# Reading an antibody interface on an RCK domain

The starting design is an antibody Fv modelled against an RCK C-terminal domain-containing protein from Dorea formicigenerans.

Target: METSDLKNTDIKEIAEVFVDKRYAGKTVGEMEETQQITIFLVLRDDLSVLPQKNTILKLNDIIIIREPDL

Starting design: VH: QVQLVQSGAEVKKPGASVKVSCKASGYNFIESLPHWVRQAPGQGLEWMGRIFVLIGYIPYAPRLQDRVTMTRDTSTSTVYMELSSLRSEDTAVYYCARLLRGGDPRSYWGQGTTVTVSS VL: DVVMTQSPLSLPVTLGQPASISCKSSQSLVRYIASYALNWFQQRPGQSPRRLIYEASNRVSGVPDRFSGSGSGTDFTLKISRVEAEDVGVYYCMQSRSILLTFGQGTRLEIK

Predicted structure:
């Protein structure tokens, strides 16, 4: 993910989402496809992890996403 | 051990600028997400902005966007907040903070920096 | 901006009695993935704030179980089942649905 994608996103579309047991163990790629979201960043113990499609989400991660339209 | 150590108190005149520093230790600064929060005397907390250090993304509170600049220096593990065109209502304690999320959602705060704006 | 409104702003409580603090947001704090982006902080006199509750109802490790959070959507509540002297301070809710965070005005809890 390029930093320009996040910087060019309307800030109202950007959210922090808590990874609970429903989503722990899924890859970033799986989440993006199944939830129709973009994951810009994974926060793990308040440290940034740059996501790749195969990055595995862990319980209590925070993901910075672009929310789908509602 | 996580530590956030801020620069000392400042006294400024209206129209001046102030730059507050916050030196981090005890964690991976490059991957961190520091915040700045201020508190005027007898008032509540006001969030000013955050720094995504790794990627250089720095969203600011809209009320302050035109007057605040936040920067980072990875070589010294230090973040800075500069507030320009100071007014008396900018008199406050300024905190840098880590607002942890995930498995240990505690927060870590600097000791605070008092900025007094008086004529 | 997401405006966070707390009530009451001043809360005198007798030791050992319950306390309840309301926090209302101007916008829903429900995220797409059904989480609640509401946090509670405590600031004791002369101290920096500390987080008590995250995701509306989860206690931070080390926070006593007399503190509990509840609510959904736009309406949230912090409860203290039995107030102790160490609970004196100001309590803030904070929304984190946006990457632009906002705090409530604060609720000052005092022992009467």

Binder residues are labelled heavy or light and numbered sequentially along each chain, without an antibody numbering scheme. Heavy L33, F52 and L54 rest on hydrophobic target residues, including L41, L43, L50 and I64. Light Y32 lies against target Q35, I37 and P68, while light I99 meets target I11 and I14. Arginines from the two chains form salt bridges with target E16, D46 and E67.

Every structure and outcome here is computed, and nothing is measured in a lab. Each variant is built on the working design, the best so far, and compared with it.

## The loops around the target's strands

Problem: If heavy R101→F were made, would binding to the target suffer?

Solution: No, it is predicted to hold steady. Arginine forms a salt bridge with target E16 and rests on I62, whereas phenylalanine only grazes target D45, D46 and I62. That bridge seems dispensable, perhaps because heavy R50 also pairs with target E16. The working design keeps arginine.

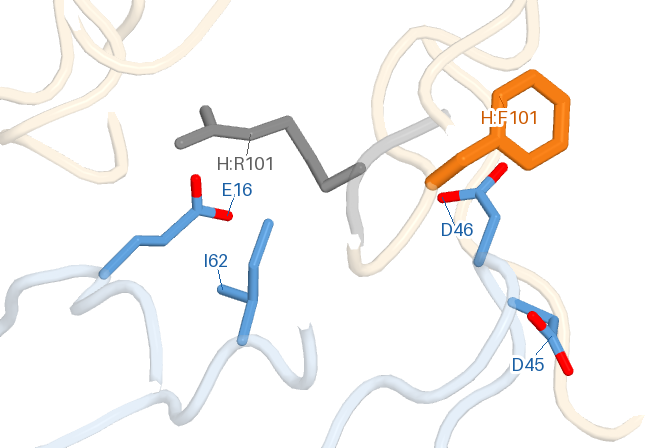
Heavy R101→F is shown with the old side chain in gray, the new one in orange, and target E16, D45, D46 and I62 in blue. Only one of the repeated predictions is pictured each time, with dashes for its possible hydrogen bonds; only those that persist from model to model count as bonds in the text.

Problem: Does light A37→N/I99→L favour binding or disfavour it?

Solution: The prediction favours it, and both replacements enter the working design. Light N37 brushes target E16, where alanine has no lasting contact. Light L99 keeps target I11 and I14 and adds E16 and I64, while light I33 gains target Q35 and I37. Fuller packing may explain the gain, but neither replacement can take the credit alone.

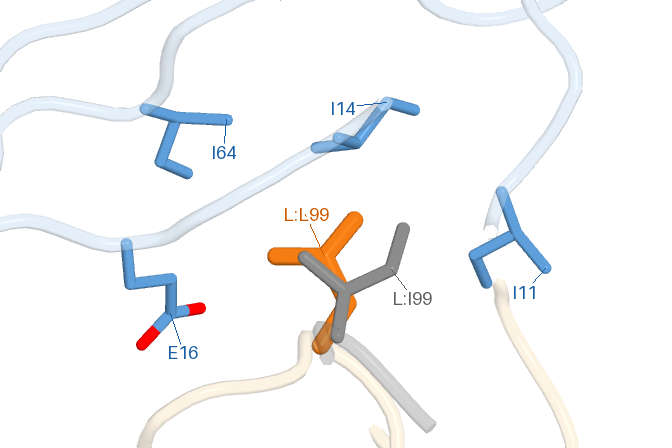
Light I99→L is shown among target I11, I14, E16 and I64.

Problem: Is heavy F52→W/R98→N harmful or helpful?

Solution: Very harmful, as modelled, so the pair is dropped. Heavy F52 sits on target L41 and I64, and heavy R98 pairs with target D46. The variant cannot be placed reliably, so its contacts are unknown. A crowded ring, a missing charge or both could be responsible.

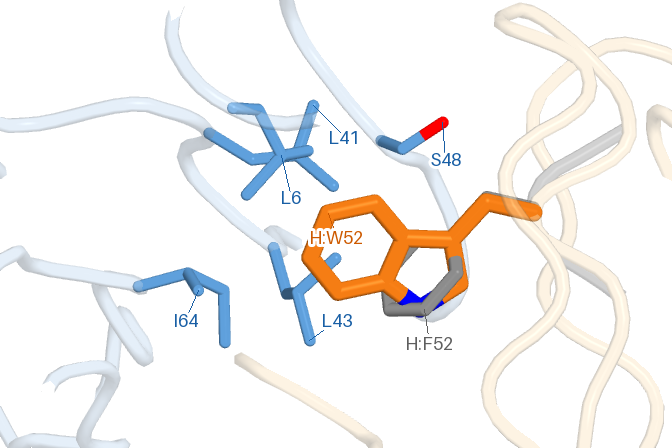
Heavy F52→W is shown with target L6, L41, L43, S48 and I64.

Problem: If heavy Y57→E/light S96→K were made, would binding suffer?

Solution: Yes, predicted binding suffers, and neither is kept. Heavy Y57 covers target L6 and K7, but glutamate retains only K7. Light K96, like serine, hardly reaches target E16. Heavy F52 also loses target I64, and heavy I55 its backbone hydrogen bond to target K7. Losing the aromatic ring may loosen this loop, though the lysine could contribute.

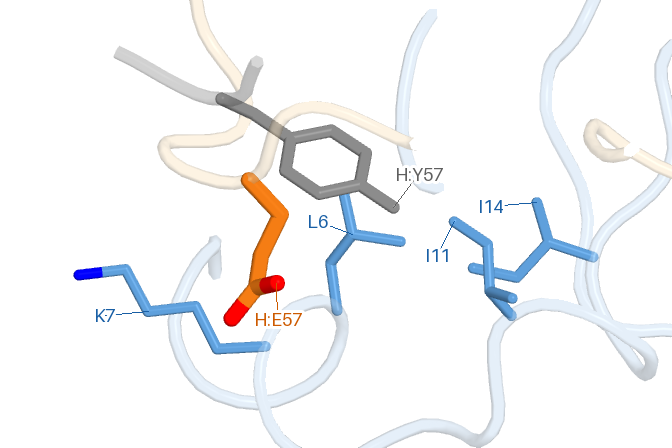
Heavy Y57→E is shown beside target L6, K7, I11 and I14.

## Light-chain arginines near target E67

Problem: Does light R31→I favour binding or disfavour it?

Solution: Neither, the prediction suggests, so arginine stays. In the working design it touches target A15 and forms a salt bridge with E67, while isoleucine settles on target V17. A backbone hydrogen bond to target R22 passes from light A34 to light I33, which loses target I37. The loop seems to trade contacts of similar worth.

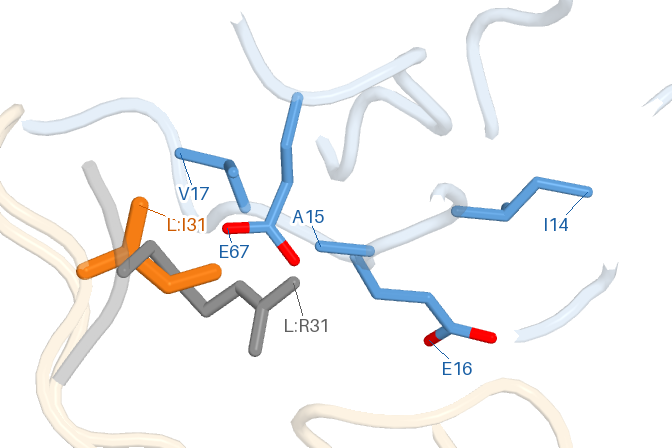
Light R31→I is shown with target I14, A15, E16, V17 and E67.

Problem: Is light R97→I harmful or helpful?

Solution: Harmful, by the computation, and it is set aside. Both residues make a backbone-to-backbone hydrogen bond with target E16, but only arginine can form the salt bridge with target E67. That charge pair appears to matter more than the one light R31 makes with the same glutamate.

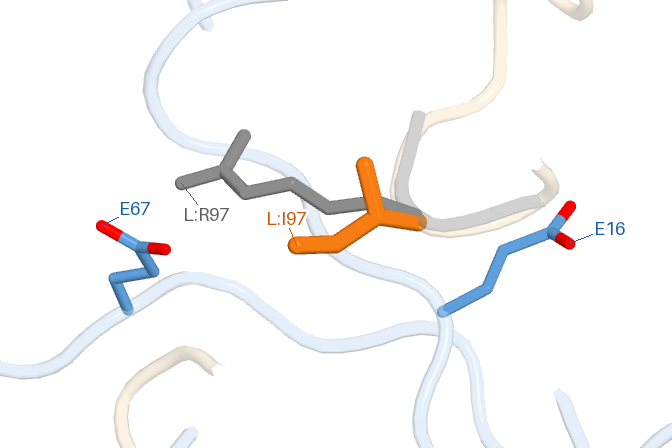
Light R97→I is shown with target E16 and E67.

## Heavy CDR2 at the target's first helix

Problem: If heavy I55→L were made, would binding suffer?

Solution: No, binding is actually predicted to improve, and leucine joins the working design. Either residue rests on target T3 and hydrogen-bonds through its backbone to target K7, so the local contacts do not explain the gain. Elsewhere, light N37 acquires a hydrogen bond to the backbone of target E16, possibly reflecting a small change in seating.

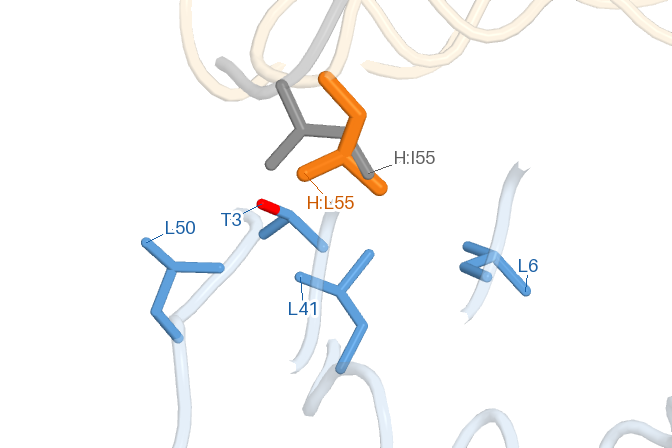
Heavy I55→L is shown near target T3, L6, L41 and L50.

## Light CDR1 and the heavy loops

Problem: Does light Y32→L/A34→G favour binding or disfavour it?

Solution: It disfavours modelled binding and is not kept. Light Y32 hydrogen-bonds to the backbone of target Q35 and spreads across Q35, I37, E67, P68 and L70, of which leucine keeps only P68. Glycine preserves the backbone bond to target R22, while heavy R101 loses its packing against target D46. The missing ring is a plausible cause, though glycine may also loosen the loop.

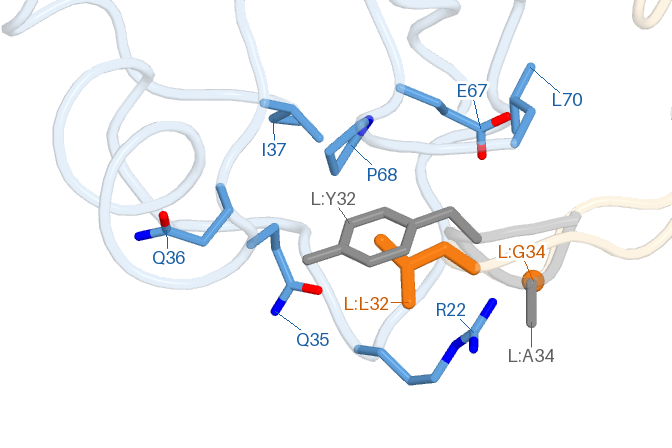
Light Y32→L/A34→G is shown with target R22, Q35, I37, E67, P68 and L70.

Problem: Is heavy G102→E/light Y32→L harmful or helpful?

Solution: Severely harmful, the prediction says, and the working design stands. Heavy G102 skims target D45, D46, N60 and I62. Glutamate leans on target N60, bringing a negative charge near two aspartates that may repel it. Light L32 contacts target E67 and L70 but gives up Q35, I37 and P68. Several other contacts shift, and the two effects cannot be separated.

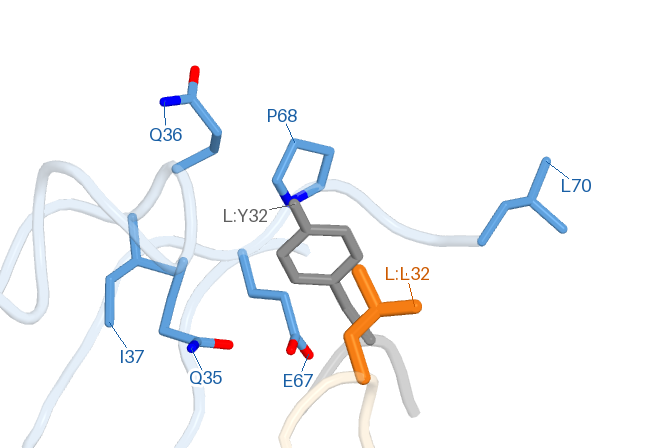
Light Y32→L is shown beside target Q35, I37, E67, P68 and L70.

Problem: If heavy E31→D were made, would binding suffer?

Solution: Yes, it is expected to suffer, so glutamate remains. Both acids lie against target L47 and make the same backbone hydrogen bonds with target S48, leaving no local explanation. Farther away, light Y32 loses its hydrogen bond to target Q35 and its packing against I37 and E67, which hints at an indirect effect.

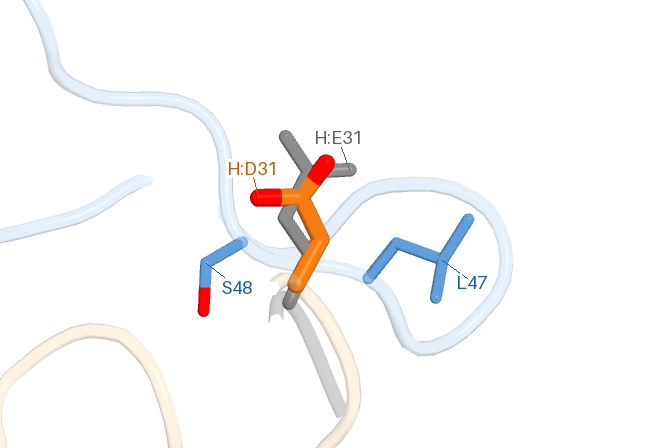
Heavy E31→D is shown with target L47 and S48.

Problem: Does heavy P59→V favour binding or disfavour it?

Solution: It strongly disfavours predicted binding, and proline stays. Valine makes fuller contact with target I11, which proline only brushes, while light I33 loses target Q35. These changes hardly account for so large a drop. Proline restricts the backbone, so it may be holding the loop in shape.

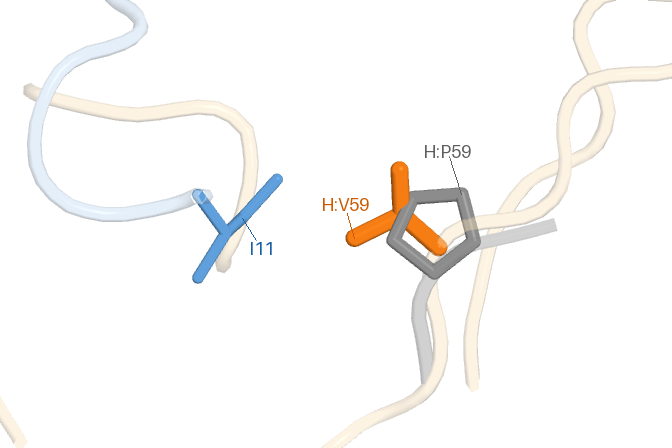
Heavy P59→V is shown next to target I11.

Problem: Is heavy S32→G/light Y32→F harmful or helpful?

Solution: Very harmful in the prediction, so neither is adopted. Phenylalanine packs against target Q35, I37, I65 and P68 but has no hydroxyl for the bond to the Q35 backbone. Heavy G32 grazes target L47, where serine has no stable contact. Among other shifts, light N37 loses its bond to target E16. The absent hydroxyl, a more flexible heavy loop or both may be at fault.

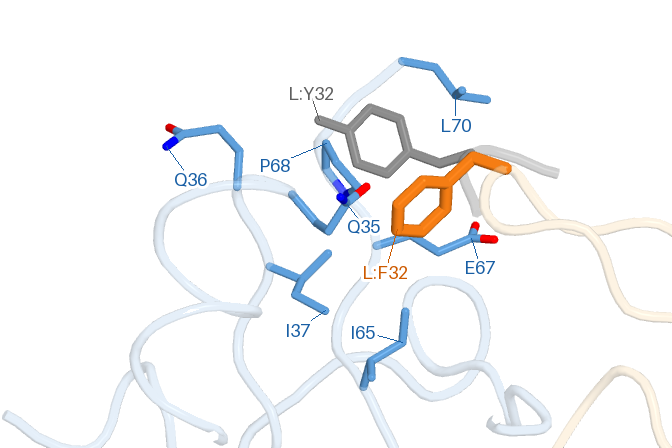
Light Y32→F is shown among target Q35, I37, I65, E67 and P68.

## The CDR3 loops and their neighbours

Problem: If light Y32→L/R97→L were made, would binding suffer?

Solution: Yes, computed binding suffers greatly, and the pair is discarded. Light L32 contacts target E67 and L70 but loses Q35, I37 and P68. Light L97 merely skims target I14 and A15, without arginine's hydrogen bonds to target E16 or its salt bridge with E67. Nonpolar side chains seem poor substitutes for these two polar anchors.

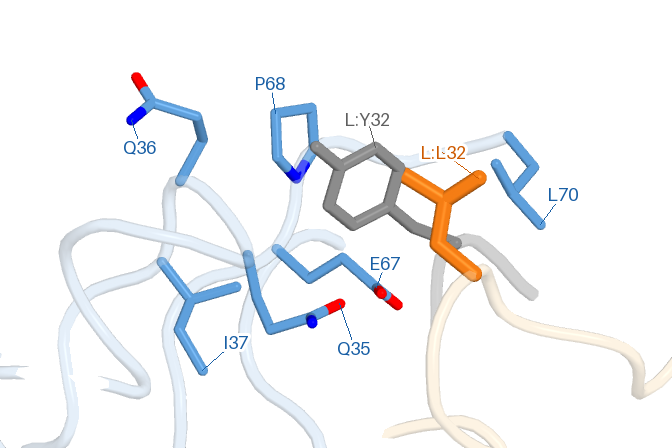
Light Y32→L is shown with target Q35, Q36, I37, E67, P68 and L70.

Problem: Does heavy G102→W favour binding or disfavour it?

Solution: It disfavours modelled binding by a wide margin, so glycine is retained. Glycine lies just within reach of target D45, D46, N60 and I62, and the tryptophan variant yields no trustworthy arrangement. There is probably too little room for a large side chain, which would also fit the earlier glutamate variant.

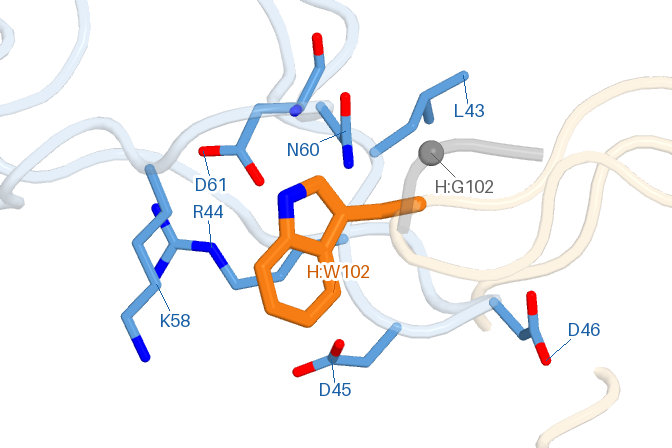
Heavy G102→W, laid onto the earlier design's pose, is shown with target L43, R44, D45, D46 and N60.

Problem: Is light L99→T harmful or helpful?

Solution: Highly harmful, as predicted, and it is not carried forward. Leucine spans target I11, I14, E16 and I64. The smaller, more polar threonine keeps only E16 of these, and the heavy chain loses hydrogen bonds to target K7 and D46. Uncovering the three target isoleucines probably costs more than a new salt bridge from heavy R101 to target E16 returns.

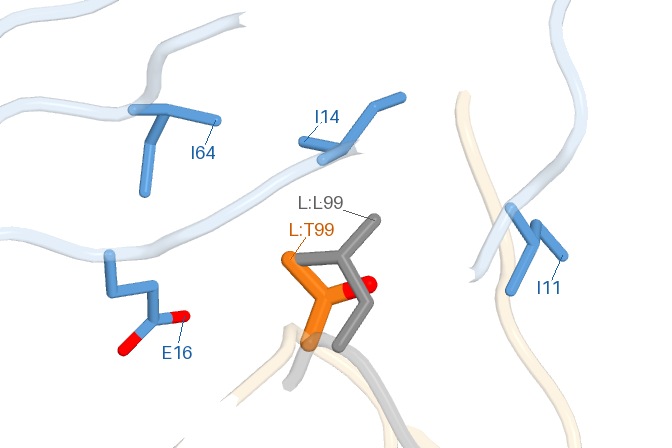
Light L99→T is shown among target I11, I14, E16 and I64.

Problem: If light S96→H/L99→I were made, would binding suffer?

Solution: No, predicted binding improves, and both enter the working design. Where serine scarcely reaches target E16, histidine hydrogen-bonds to it and rests on target I62. Light I99 covers the same four residues as leucine. Heavy L55 also gains target L41, and light Y32 a backbone bond to target E67. Histidine's contacts offer a plausible explanation, but no variant tests it alone.

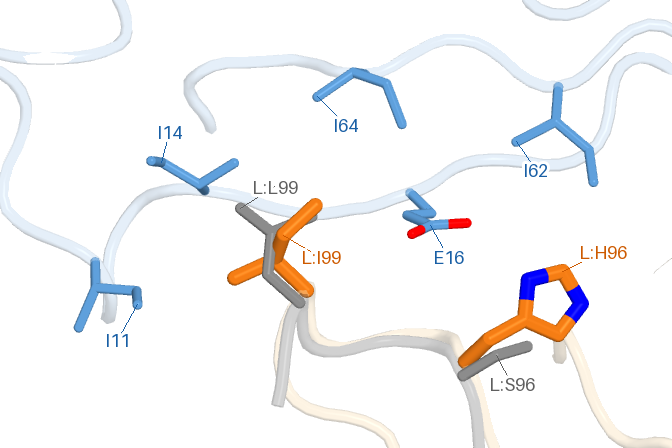
Light S96→H/L99→I is shown with target I11, I14, E16, I62 and I64.

## The whole interface

This last variant is the best overall, with a confidently modelled interface and predicted binding far better than the start's. It carries heavy I55→L and light A37→N/S96→H, with light position 99 back at isoleucine.

Final design: VH: QVQLVQSGAEVKKPGASVKVSCKASGYNFIESLPHWVRQAPGQGLEWMGRIFVLLGYIPYAPRLQDRVTMTRDTSTSTVYMELSSLRSEDTAVYYCARLLRGGDPRSYWGQGTTVTVSS VL: DVVMTQSPLSLPVTLGQPASISCKSSQSLVRYIASYNLNWFQQRPGQSPRRLIYEASNRVSGVPDRFSGSGSGTDFTLKISRVEAEDVGVYYCMQHRSILLTFGQGTRLEIK

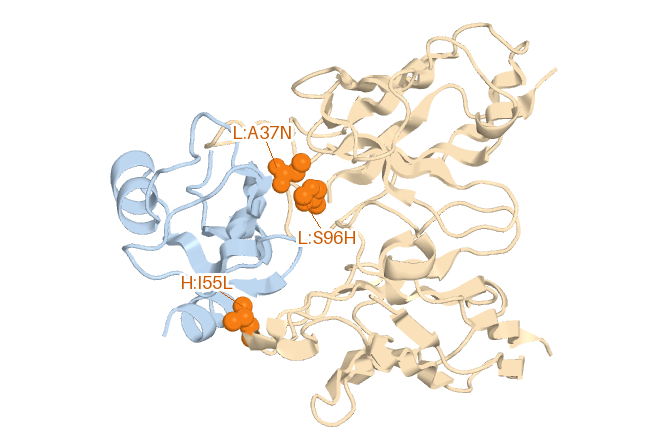
The final complex is shown with the target in pale blue, the binder in pale orange and the side chains that differ from the start as orange spheres.

The predictions favour hydrophobic cover for this target's nonpolar surface. Light 99 suits leucine or isoleucine against target I11, I14 and I64, and heavy 55 prefers leucine to isoleucine. Heavy F52 and Y57 extend that cover, and light Y32 combines broad packing with a hydrogen bond to target Q35, although these three aromatics are tested only in paired replacements.

They also favour polar partners for the target's acids. Light R97 pairs with target E67, and the best design sets heavy R98 against target D46 and surrounds target E16 with heavy R50, light N37 and light H96. Heavy R101 and light R31 seem less demanding, since each tolerates the hydrophobic replacement tried.

The predictions argue against bulk at heavy G102, a small polar residue at light 99, and removing the charge at light 97 or the tyrosine at light 32. They also favour keeping heavy P59 and E31, whose value is not apparent from their own contacts.